# Antibody Fv variants against ribosomal protein bL21

The target is bL21, a protein of the large subunit of the bacterial ribosome. The site spans several strands and their neighbouring loops, where lysines and acidic residues lie among threonines and aliphatic side chains.

Target sequence: MKKAVIVSGGHQFIVSEKETLKVDLVGDKKTLKFEPLMIIDGDNVKVGTPVVKDAVVEAKVIEESVKDDKVTSIRYKAKKRVNKKRGHRQQHSVIQITKIG

Starting antibody Fv: VH: QVQLVQSGAEVKKPGASVKVSCKASGYTLTDHDLHWVRQAPGQGLEWMGRIRPYDGDTKYAPRLQDRVTMTRDTSTSTVYMELSSLRSEDTAVYYCARLLNVLPQYWGQGTTVTVSS VL: DVVMTQSPLSLPVTLGQPASISCKSSQSLEWSKGYVFLNWFQQRPGQSPRRLIYEMTNRDSGVPDRFSGSGSGTDFTLKISRVEAEDVGVYYCMQDYYRPDTFGQGTRLEIK

In silico complex, binder last:
Amino acid sequence: MKKAVIVSGGHQFIVSEKETLKVDLVGDKKTLKFEPLMIIDGDNVKVGTPVVKDAVVEAKVIEESVKDDKVTSIRYKAKKRVNKKRGHRQQHSVIQITKIG
Amino acid sequence: QVQLVQSGAEVKKPGASVKVSCKASGYTLTDHDLHWVRQAPGQGLEWMGRIRPYDGDTKYAPRLQDRVTMTRDTSTSTVYMELSSLRSEDTAVYYCARLLNVLPQYWGQGTTVTVSS
Amino acid sequence: DVVMTQSPLSLPVTLGQPASISCKSSQSLEWSKGYVFLNWFQQRPGQSPRRLIYEMTNRDSGVPDRFSGSGSGTDFTLKISRVEAEDVGVYYCMQDYYRPDTFGQGTRLEIK
Repeated sequence: MKKAVIVSGGHQFIVSEKETLKVDLVGDKKTLKFEPLMIIDGDNVKVGTPVVKDAVVEAKVIEESVKDDKVTSIRYKAKKRVNKKRGHRQQHSVIQITKIG
Repeated sequence: QVQLVQSGAEVKKPGASVKVSCKASGYTLTDHDLHWVRQAPGQGLEWMGRIRPYDGDTKYAPRLQDRVTMTRDTSTSTVYMELSSLRSEDTAVYYCARLLNVLPQYWGQGTTVTVSS
Repeated sequence: DVVMTQSPLSLPVTLGQPASISCKSSQSLEWSKGYVFLNWFQQRPGQSPRRLIYEMTNRDSGVPDRFSGSGSGTDFTLKISRVEAEDVGVYYCMQDYYRPDTFGQGTRLEIK
């Protein structure tokens, strides 16, 4: 199964075709293209410097903006409820890899 | 249970503005984008734009961009669509909708806006 | 803007018979091979629109299997294998690949 290493929102992901993943918000987009850092095709590995030239990873946006799972945090007094991460949930996009290569 | 409940019918004169509300319940308003779609009498559907209630970001159809404004009030779980400089061609039913790509969509009941002299 | 063109605009059908609605887009809606940003909506008399099909072939939750979608990057078909009385309404194709999202002009399905 062909795999690639891509970067989204400063994070690296090892992905396969049809794989669904959570990434930082991609804005108002339906489709994405990534320049992969690496392509892994069985025993053949292409490593980029920094990206693999002439390779592309394509994706579609399944959900433009959804919340992450709840993140546990330390509680503070109600009147000082400033910027604490109690029950905090961040927004992300859900994408699906549609093509590698 | 997700519901989108819109404000009542409006009758306006040409040149006026109209502001339609859409109150969300059954989910947290900031979790998903909301879209506005209108339908003139006996005609098809026209996408007007969308708002992301999380940060207030908007995208509008280019033909309406100069006249439409979408806003939200997260404290009341409500989004608003305002259309200015009304013309008779703006007579339509206006829908708000939660248009998700994969999950089931939810539509408001529609708000009839009539523009007549 | 992507123009979506439906045919026929009026479709009288005998109850229990198949129905077929065509939709054409002015631009390809295909992303990567096999991913097509084409939707079908139903609007029953006096009701809000309801999505039936997304990504050309996928039925939404609760949509009967007598509804099916097919096509290419620019030519699309909605089929109803056996029309029932509850299927009366207007059907729209819609693309959401390019902004603004655009709809076809609608096909009115009636029982004759």

All structures and binding effects here are computed, and confirming them would take experiments. Binder residues carry the prefix H: for the heavy chain or L: for the light chain, and target residues have no prefix. Numbering is sequential along each chain and follows no antibody scheme. Each variant is built on and compared with the reference, the best design so far.

## CDR-L1 and CDR-H3

Relative to the starting reference, L:Trp31Asn is predicted to bind worse. The tryptophan lies against Thr31, Lys33, Glu58, Ala59 and Thr98, and forms hydrogen bonds with Thr98 and the Ala59 backbone. The variant cannot be placed reliably on the target, so its contacts are unknown. Asparagine can form hydrogen bonds too, but it probably cannot span the strand surface that the indole ring covers. L:Trp31 stays.

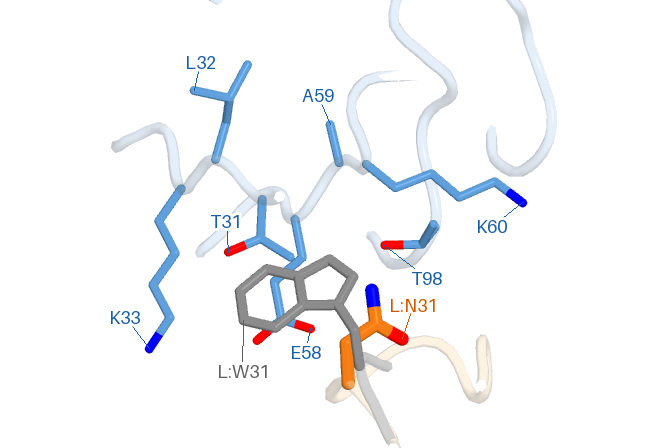
L:Trp31Asn is laid onto the reference pose near Thr31, Lys33, Glu58, Ala59 and Thr98, with the old side chain gray, the new one orange and target residues blue. Only one of the repeated predictions is pictured each time, with dashes for its possible hydrogen bonds; the text goes by what most predictions agree on, which may be fewer bonds.

If H:Leu103Thr is tested, it is expected to come out behind the reference. This CDR-H3 leucine only grazes Glu63, and the threonine variant yields no trustworthy pose. So small a contact does not explain the loss, though the leucine may help shape its loop. The mutation is dropped.

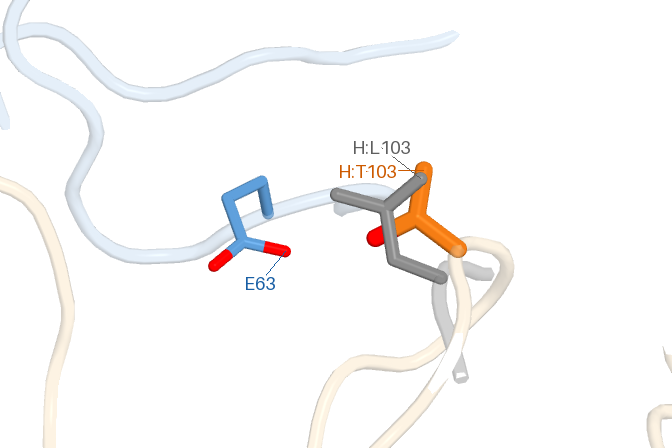
H:Leu103Thr is shown beside Glu63.

With H:Leu100Gly + L:Tyr35Lys in place, the binder is predicted to underperform the reference. H:Leu100 rests on Glu63 and L:Tyr35 on Lys60 and Thr98, while the variant's position is uncertain. Glycine removes a packing side chain, and lysine replaces an aromatic ring with a positive charge near Lys60. Either could be responsible, and neither is kept.

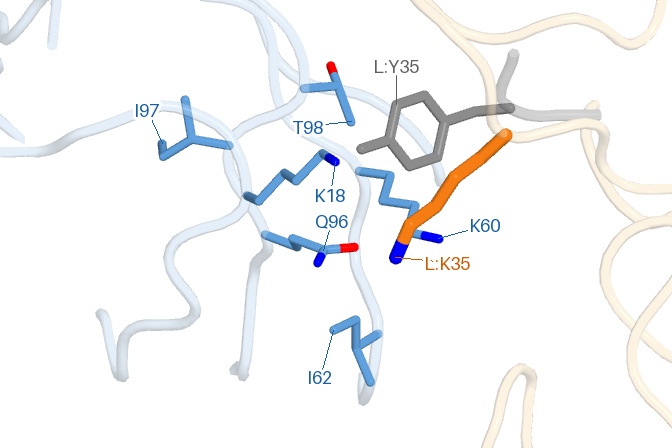
L:Tyr35Lys is overlaid on the reference pose near Lys60, Ile62, Gln96 and Thr98.

The bottom line on H:Asn101Lys is improved predicted binding. The asparagine contacts Ile62 and hydrogen-bonds to the backbone of Val61 and Ile62, whereas the lysine only brushes these residues. Elsewhere, H:Arg50 gains a salt bridge to Glu64, and Lys30 gains a backbone hydrogen bond with L:Asp96 and a salt bridge with L:Asp101, although L:Glu55 loses its packing against Lys60. The benefit may therefore come from the wider interface settling differently. This variant becomes the reference.

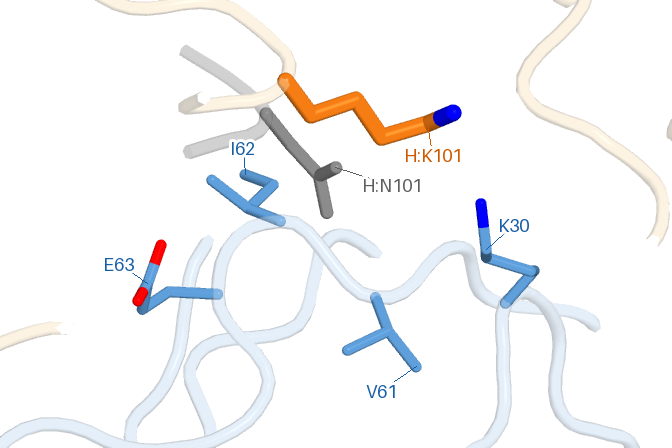
H:Asn101Lys is shown with Lys30, Val61, Ile62 and Glu63.

## Around the target's loops

With L:Tyr97Leu, the binder's modelled hold on the target tightens. The CDR-L3 tyrosine sits against Thr31, while the leucine makes only glancing contact with Lys30 and Thr31. L:Glu55 regains its packing against Lys60 and L:Arg99 settles against Lys30, as L:Trp31 loses packing with Leu32 and Ala59. A smaller side chain may leave its neighbours room to fit better. The mutation is carried forward.

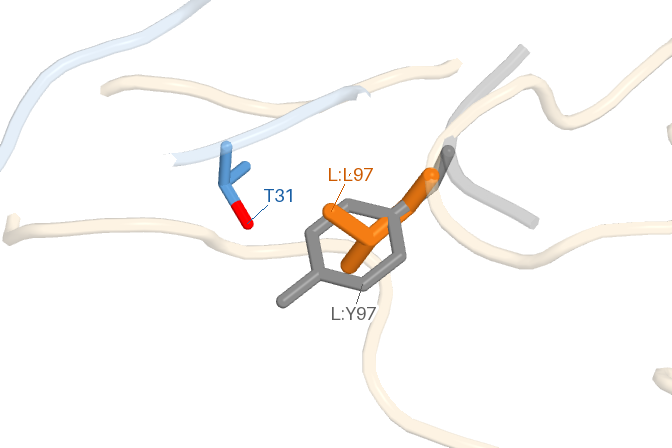
L:Tyr97Leu is shown next to Thr31.

Relative to the reference, H:Asp31Asn is predicted to bind about the same. Both side chains lie against Lys67. The salt bridge that the aspartate makes there in the starting design is already absent from this reference, which may be why its charge is dispensable. The reference keeps H:Asp31.

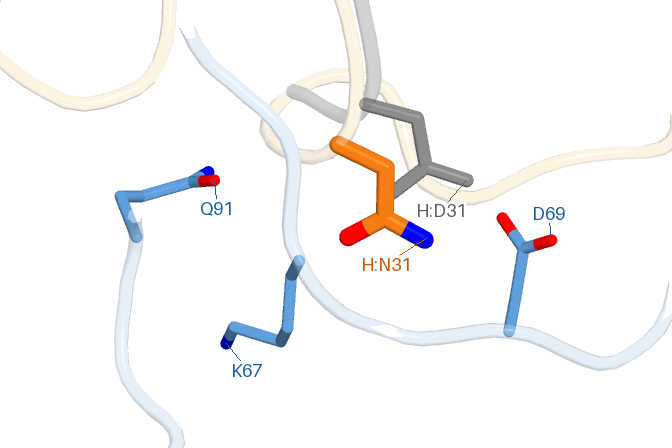
H:Asp31Asn is shown with Lys67, Asp69 and Gln91.

If L:Arg99Leu is tested, it is expected to fall far behind the reference. The arginine forms salt bridges with Asp28 and Glu64 and leans on Lys30 despite their like charges. Leucine keeps the Lys30 contact but loses the bridges, and the backbone hydrogen bond from L:Asp96 to Lys30 also goes. Pairing with the acidic loop residues appears to far outweigh any repulsion from the lysine, and L:Arg99 stays.

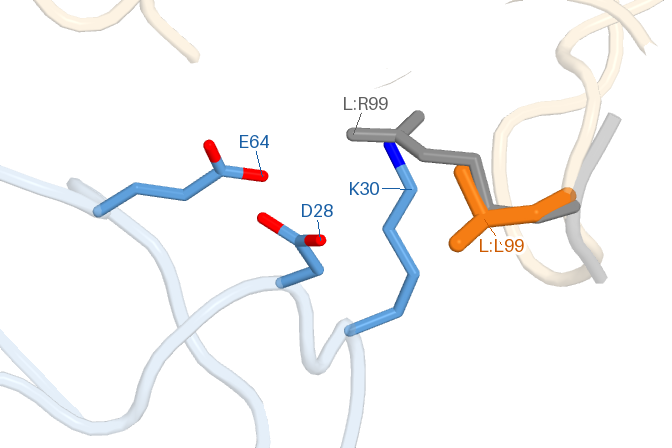
L:Arg99Leu is shown among Asp28, Lys30 and Glu64.

With L:Trp31Phe + L:Asp101Tyr in place, the binder is computed to underperform the reference by a wide margin. No dependable pose emerges. Phenylalanine is aromatic but cannot reproduce the tryptophan's hydrogen bonds to Ala59 and Thr98, and tyrosine lacks the charge for the aspartate's salt bridge to Lys30. Their shares of the loss cannot be separated, and both are discarded.

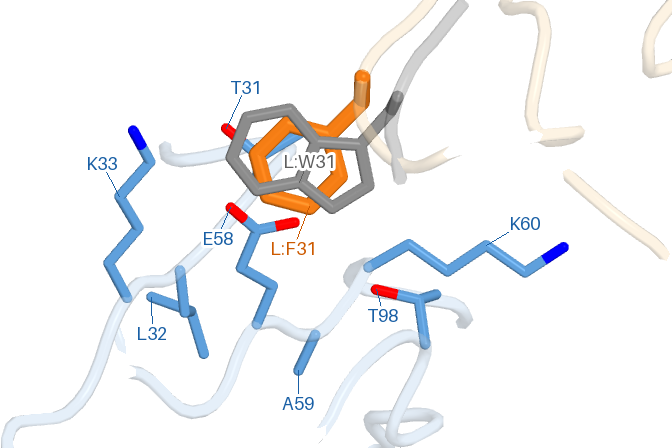
L:Trp31Phe is shown with Thr31, Lys33, Glu58, Ala59 and Thr98.

The bottom line on H:Arg52Ser is poorer predicted binding. This CDR-H2 arginine forms a salt bridge with Glu64 and lies against Ser65, while the short serine scarcely reaches Glu64. Further away, H:Lys101 loses the packing it has with Ile62 in the reference, and L:Trp31 loses its hydrogen bond and packing with Thr98. A long, positive side chain again seems to suit this acidic patch. H:Arg52 is retained.

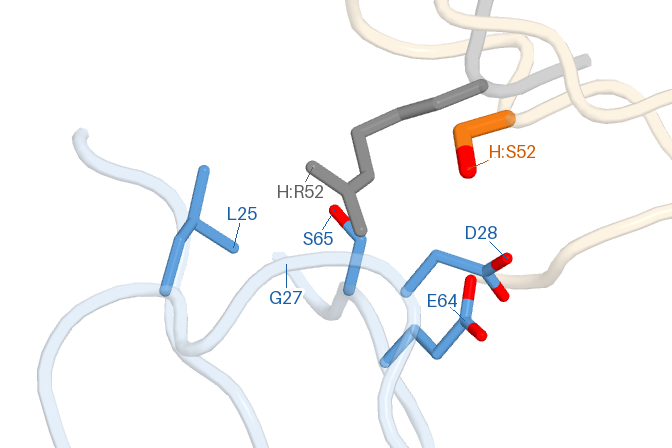
H:Arg52Ser is shown near Leu25, Asp28, Glu64 and Ser65.

## The strand from Glu58 to Ile62

With H:Lys101Leu, the binder's hold is predicted to loosen. The lysine rests against Ile62, whereas leucine only skims Lys60, Val61 and Ile62, and L:Arg99 loses its packing against Lys30. Lysine thus ranks above both a polar and a hydrophobic alternative. Its flexibility or charge may help the loop settle, but the direct contacts leave the reason open. H:Lys101 stays.

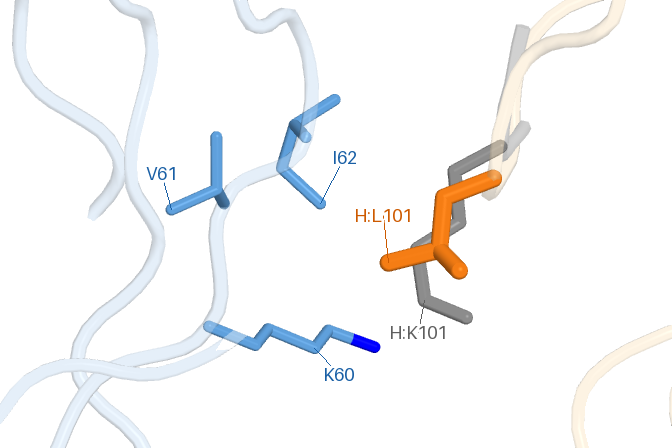
H:Lys101Leu is shown alongside Lys60, Val61 and Ile62.

Relative to the reference, H:Val102Glu is predicted to bind better. Valine hardly reaches Ile62, while glutamate packs against it and adds a salt bridge to Lys60. The longer side chain plausibly suits both neighbours, offering methylene groups to the isoleucine and a carboxylate to the lysine. This variant is the new reference.

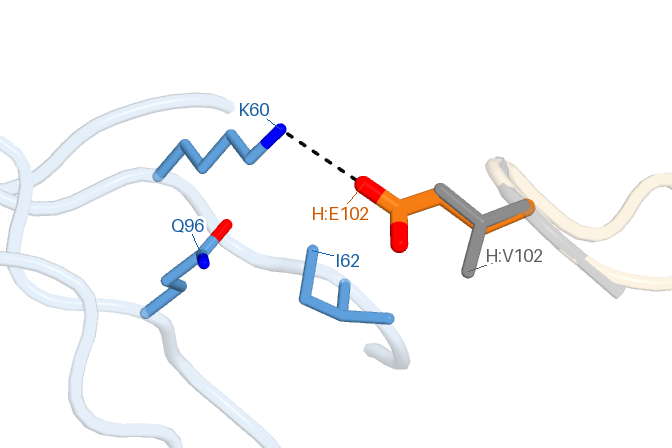
H:Val102Glu is shown with Lys60, Ile62 and Gln96.

If L:Ser32Gly is tested, it is expected to trail the reference. Serine hydrogen-bonds to Glu58 and Thr98 and fits against the latter, while glycine offers only a backbone hydrogen bond to Glu58. Neighbouring L:Lys33 picks up a salt bridge to Glu17 and packing with Glu17 and Lys99. These gains apparently fail to offset the lost hydroxyl or the extra flexibility of glycine, so L:Ser32 remains.

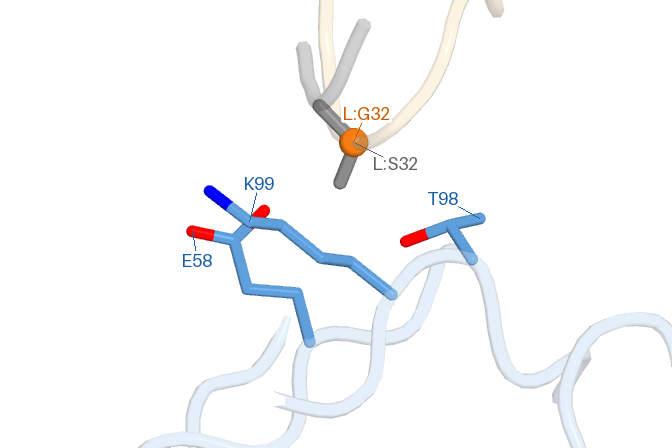
L:Ser32Gly is shown beside Glu58, Thr98 and Lys99.

With H:Glu102Thr in place, the modelled binder underperforms the reference. The Lys60 salt bridge disappears and contact with Ile62 becomes marginal. H:Tyr54 also loses its packing against Leu25, although H:Asp57 is no longer close to the like-charged Glu64. Threonine resembles the earlier valine in being short, branched and neutral, which supports the idea that this position benefits from reach and negative charge. H:Glu102 is kept.

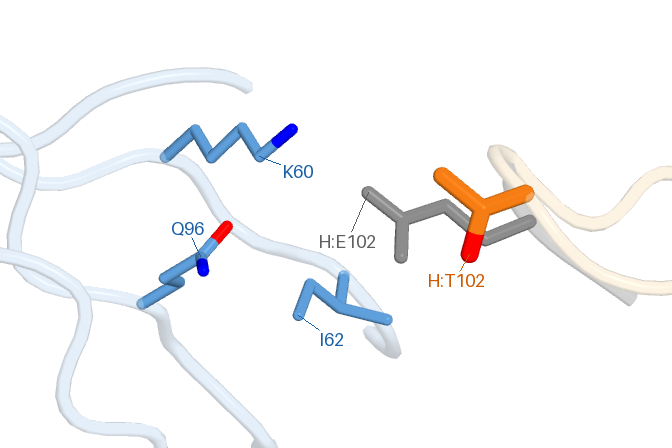
H:Glu102Thr is shown with Lys60, Ile62 and Gln96.

## CDR-H1 and CDR-L3

The bottom line on H:Asp31Asn + H:Asp33Asn is improved computed binding. H:Asp31, which in this reference forms a salt bridge with Arg89, gives way to an asparagine lying against Lys67. H:Asp33 sits close to the like-charged Glu64, and its replacement hydrogen-bonds to that residue. Since H:Asp31Asn alone makes little difference in an earlier reference, turning this repulsion into a hydrogen bond is the likelier source of the gain, though H:Asp33Asn is not tried by itself. Both mutations are carried forward.

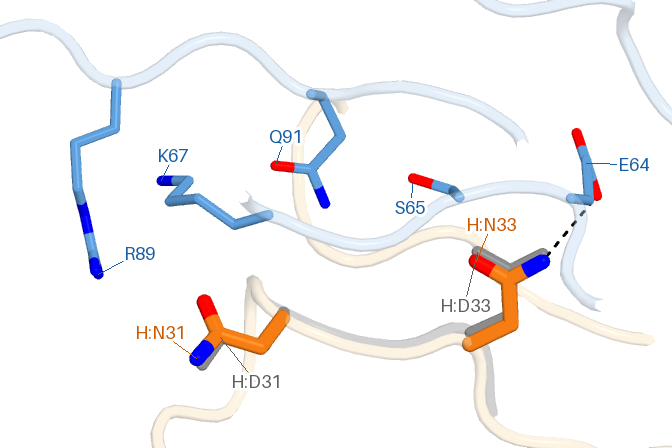
H:Asp31Asn + H:Asp33Asn is shown with Glu64, Ser65, Lys67, Arg89 and Gln91.

With L:Asp101Ile, the predicted hold on the target loosens sharply. The aspartate forms a salt bridge with Lys30, and the variant has no reliable placement. Isoleucine presumably leaves the lysine facing a hydrophobic group in place of a countercharge. This also suggests that losing the aspartate could contribute to the earlier result for L:Trp31Phe + L:Asp101Tyr. The reference is unchanged.

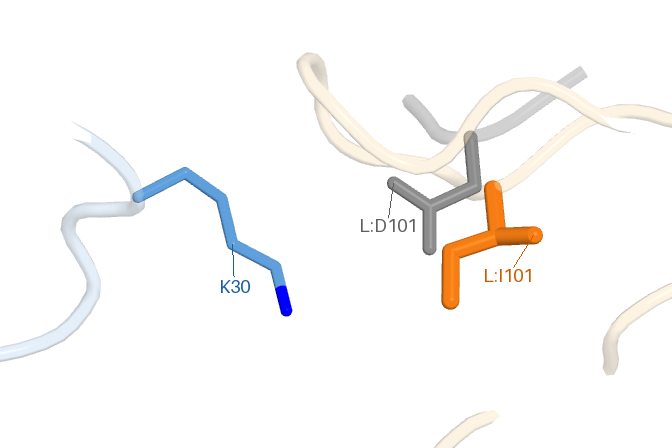
L:Asp101Ile is shown next to Lys30.

## The whole interface

The best design overall carries H:Asp31Asn + H:Asp33Asn + H:Asn101Lys + H:Val102Glu + L:Tyr97Leu. It is predicted to bind far better than the starting design, and its interface is modelled with confidence.

Final sequence: VH: QVQLVQSGAEVKKPGASVKVSCKASGYTLTNHNLHWVRQAPGQGLEWMGRIRPYDGDTKYAPRLQDRVTMTRDTSTSTVYMELSSLRSEDTAVYYCARLLKELPQYWGQGTTVTVSS VL: DVVMTQSPLSLPVTLGQPASISCKSSQSLEWSKGYVFLNWFQQRPGQSPRRLIYEMTNRDSGVPDRFSGSGSGTDFTLKISRVEAEDVGVYYCMQDLYRPDTFGQGTRLEIK

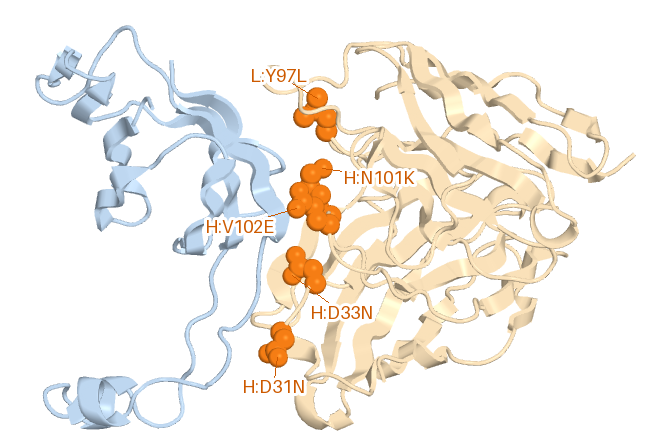
The final complex is shown with the target pale blue, the binder pale orange and the side chains that differ from the start as orange spheres.

The predictions favor a binder that matches the target's charges patch by patch. The acidic Asp28 and Glu64 call for arginines at L:99 and H:52, joined in the model by H:Arg50, and probably for a neutral hydrogen-bonding residue at H:33. The lysines call for acids, with aspartate at L:101 for Lys30 and glutamate at H:102, alongside L:Glu55, for Lys60.

On the strands around Glu58 and Thr98, the predictions favor tryptophan at L:31 and serine at L:32, which combine packing with hydrogen bonds. For less evident reasons, they also prefer lysine at H:101 and leucine at L:97 and H:103. H:Leu100 and L:Tyr35 are worth keeping, though they are only tested together. The changes to avoid are shrinking the CDR-L1 contact residues and putting neutral side chains in place of those that form salt bridges with Asp28, Lys30, Lys60 and Glu64.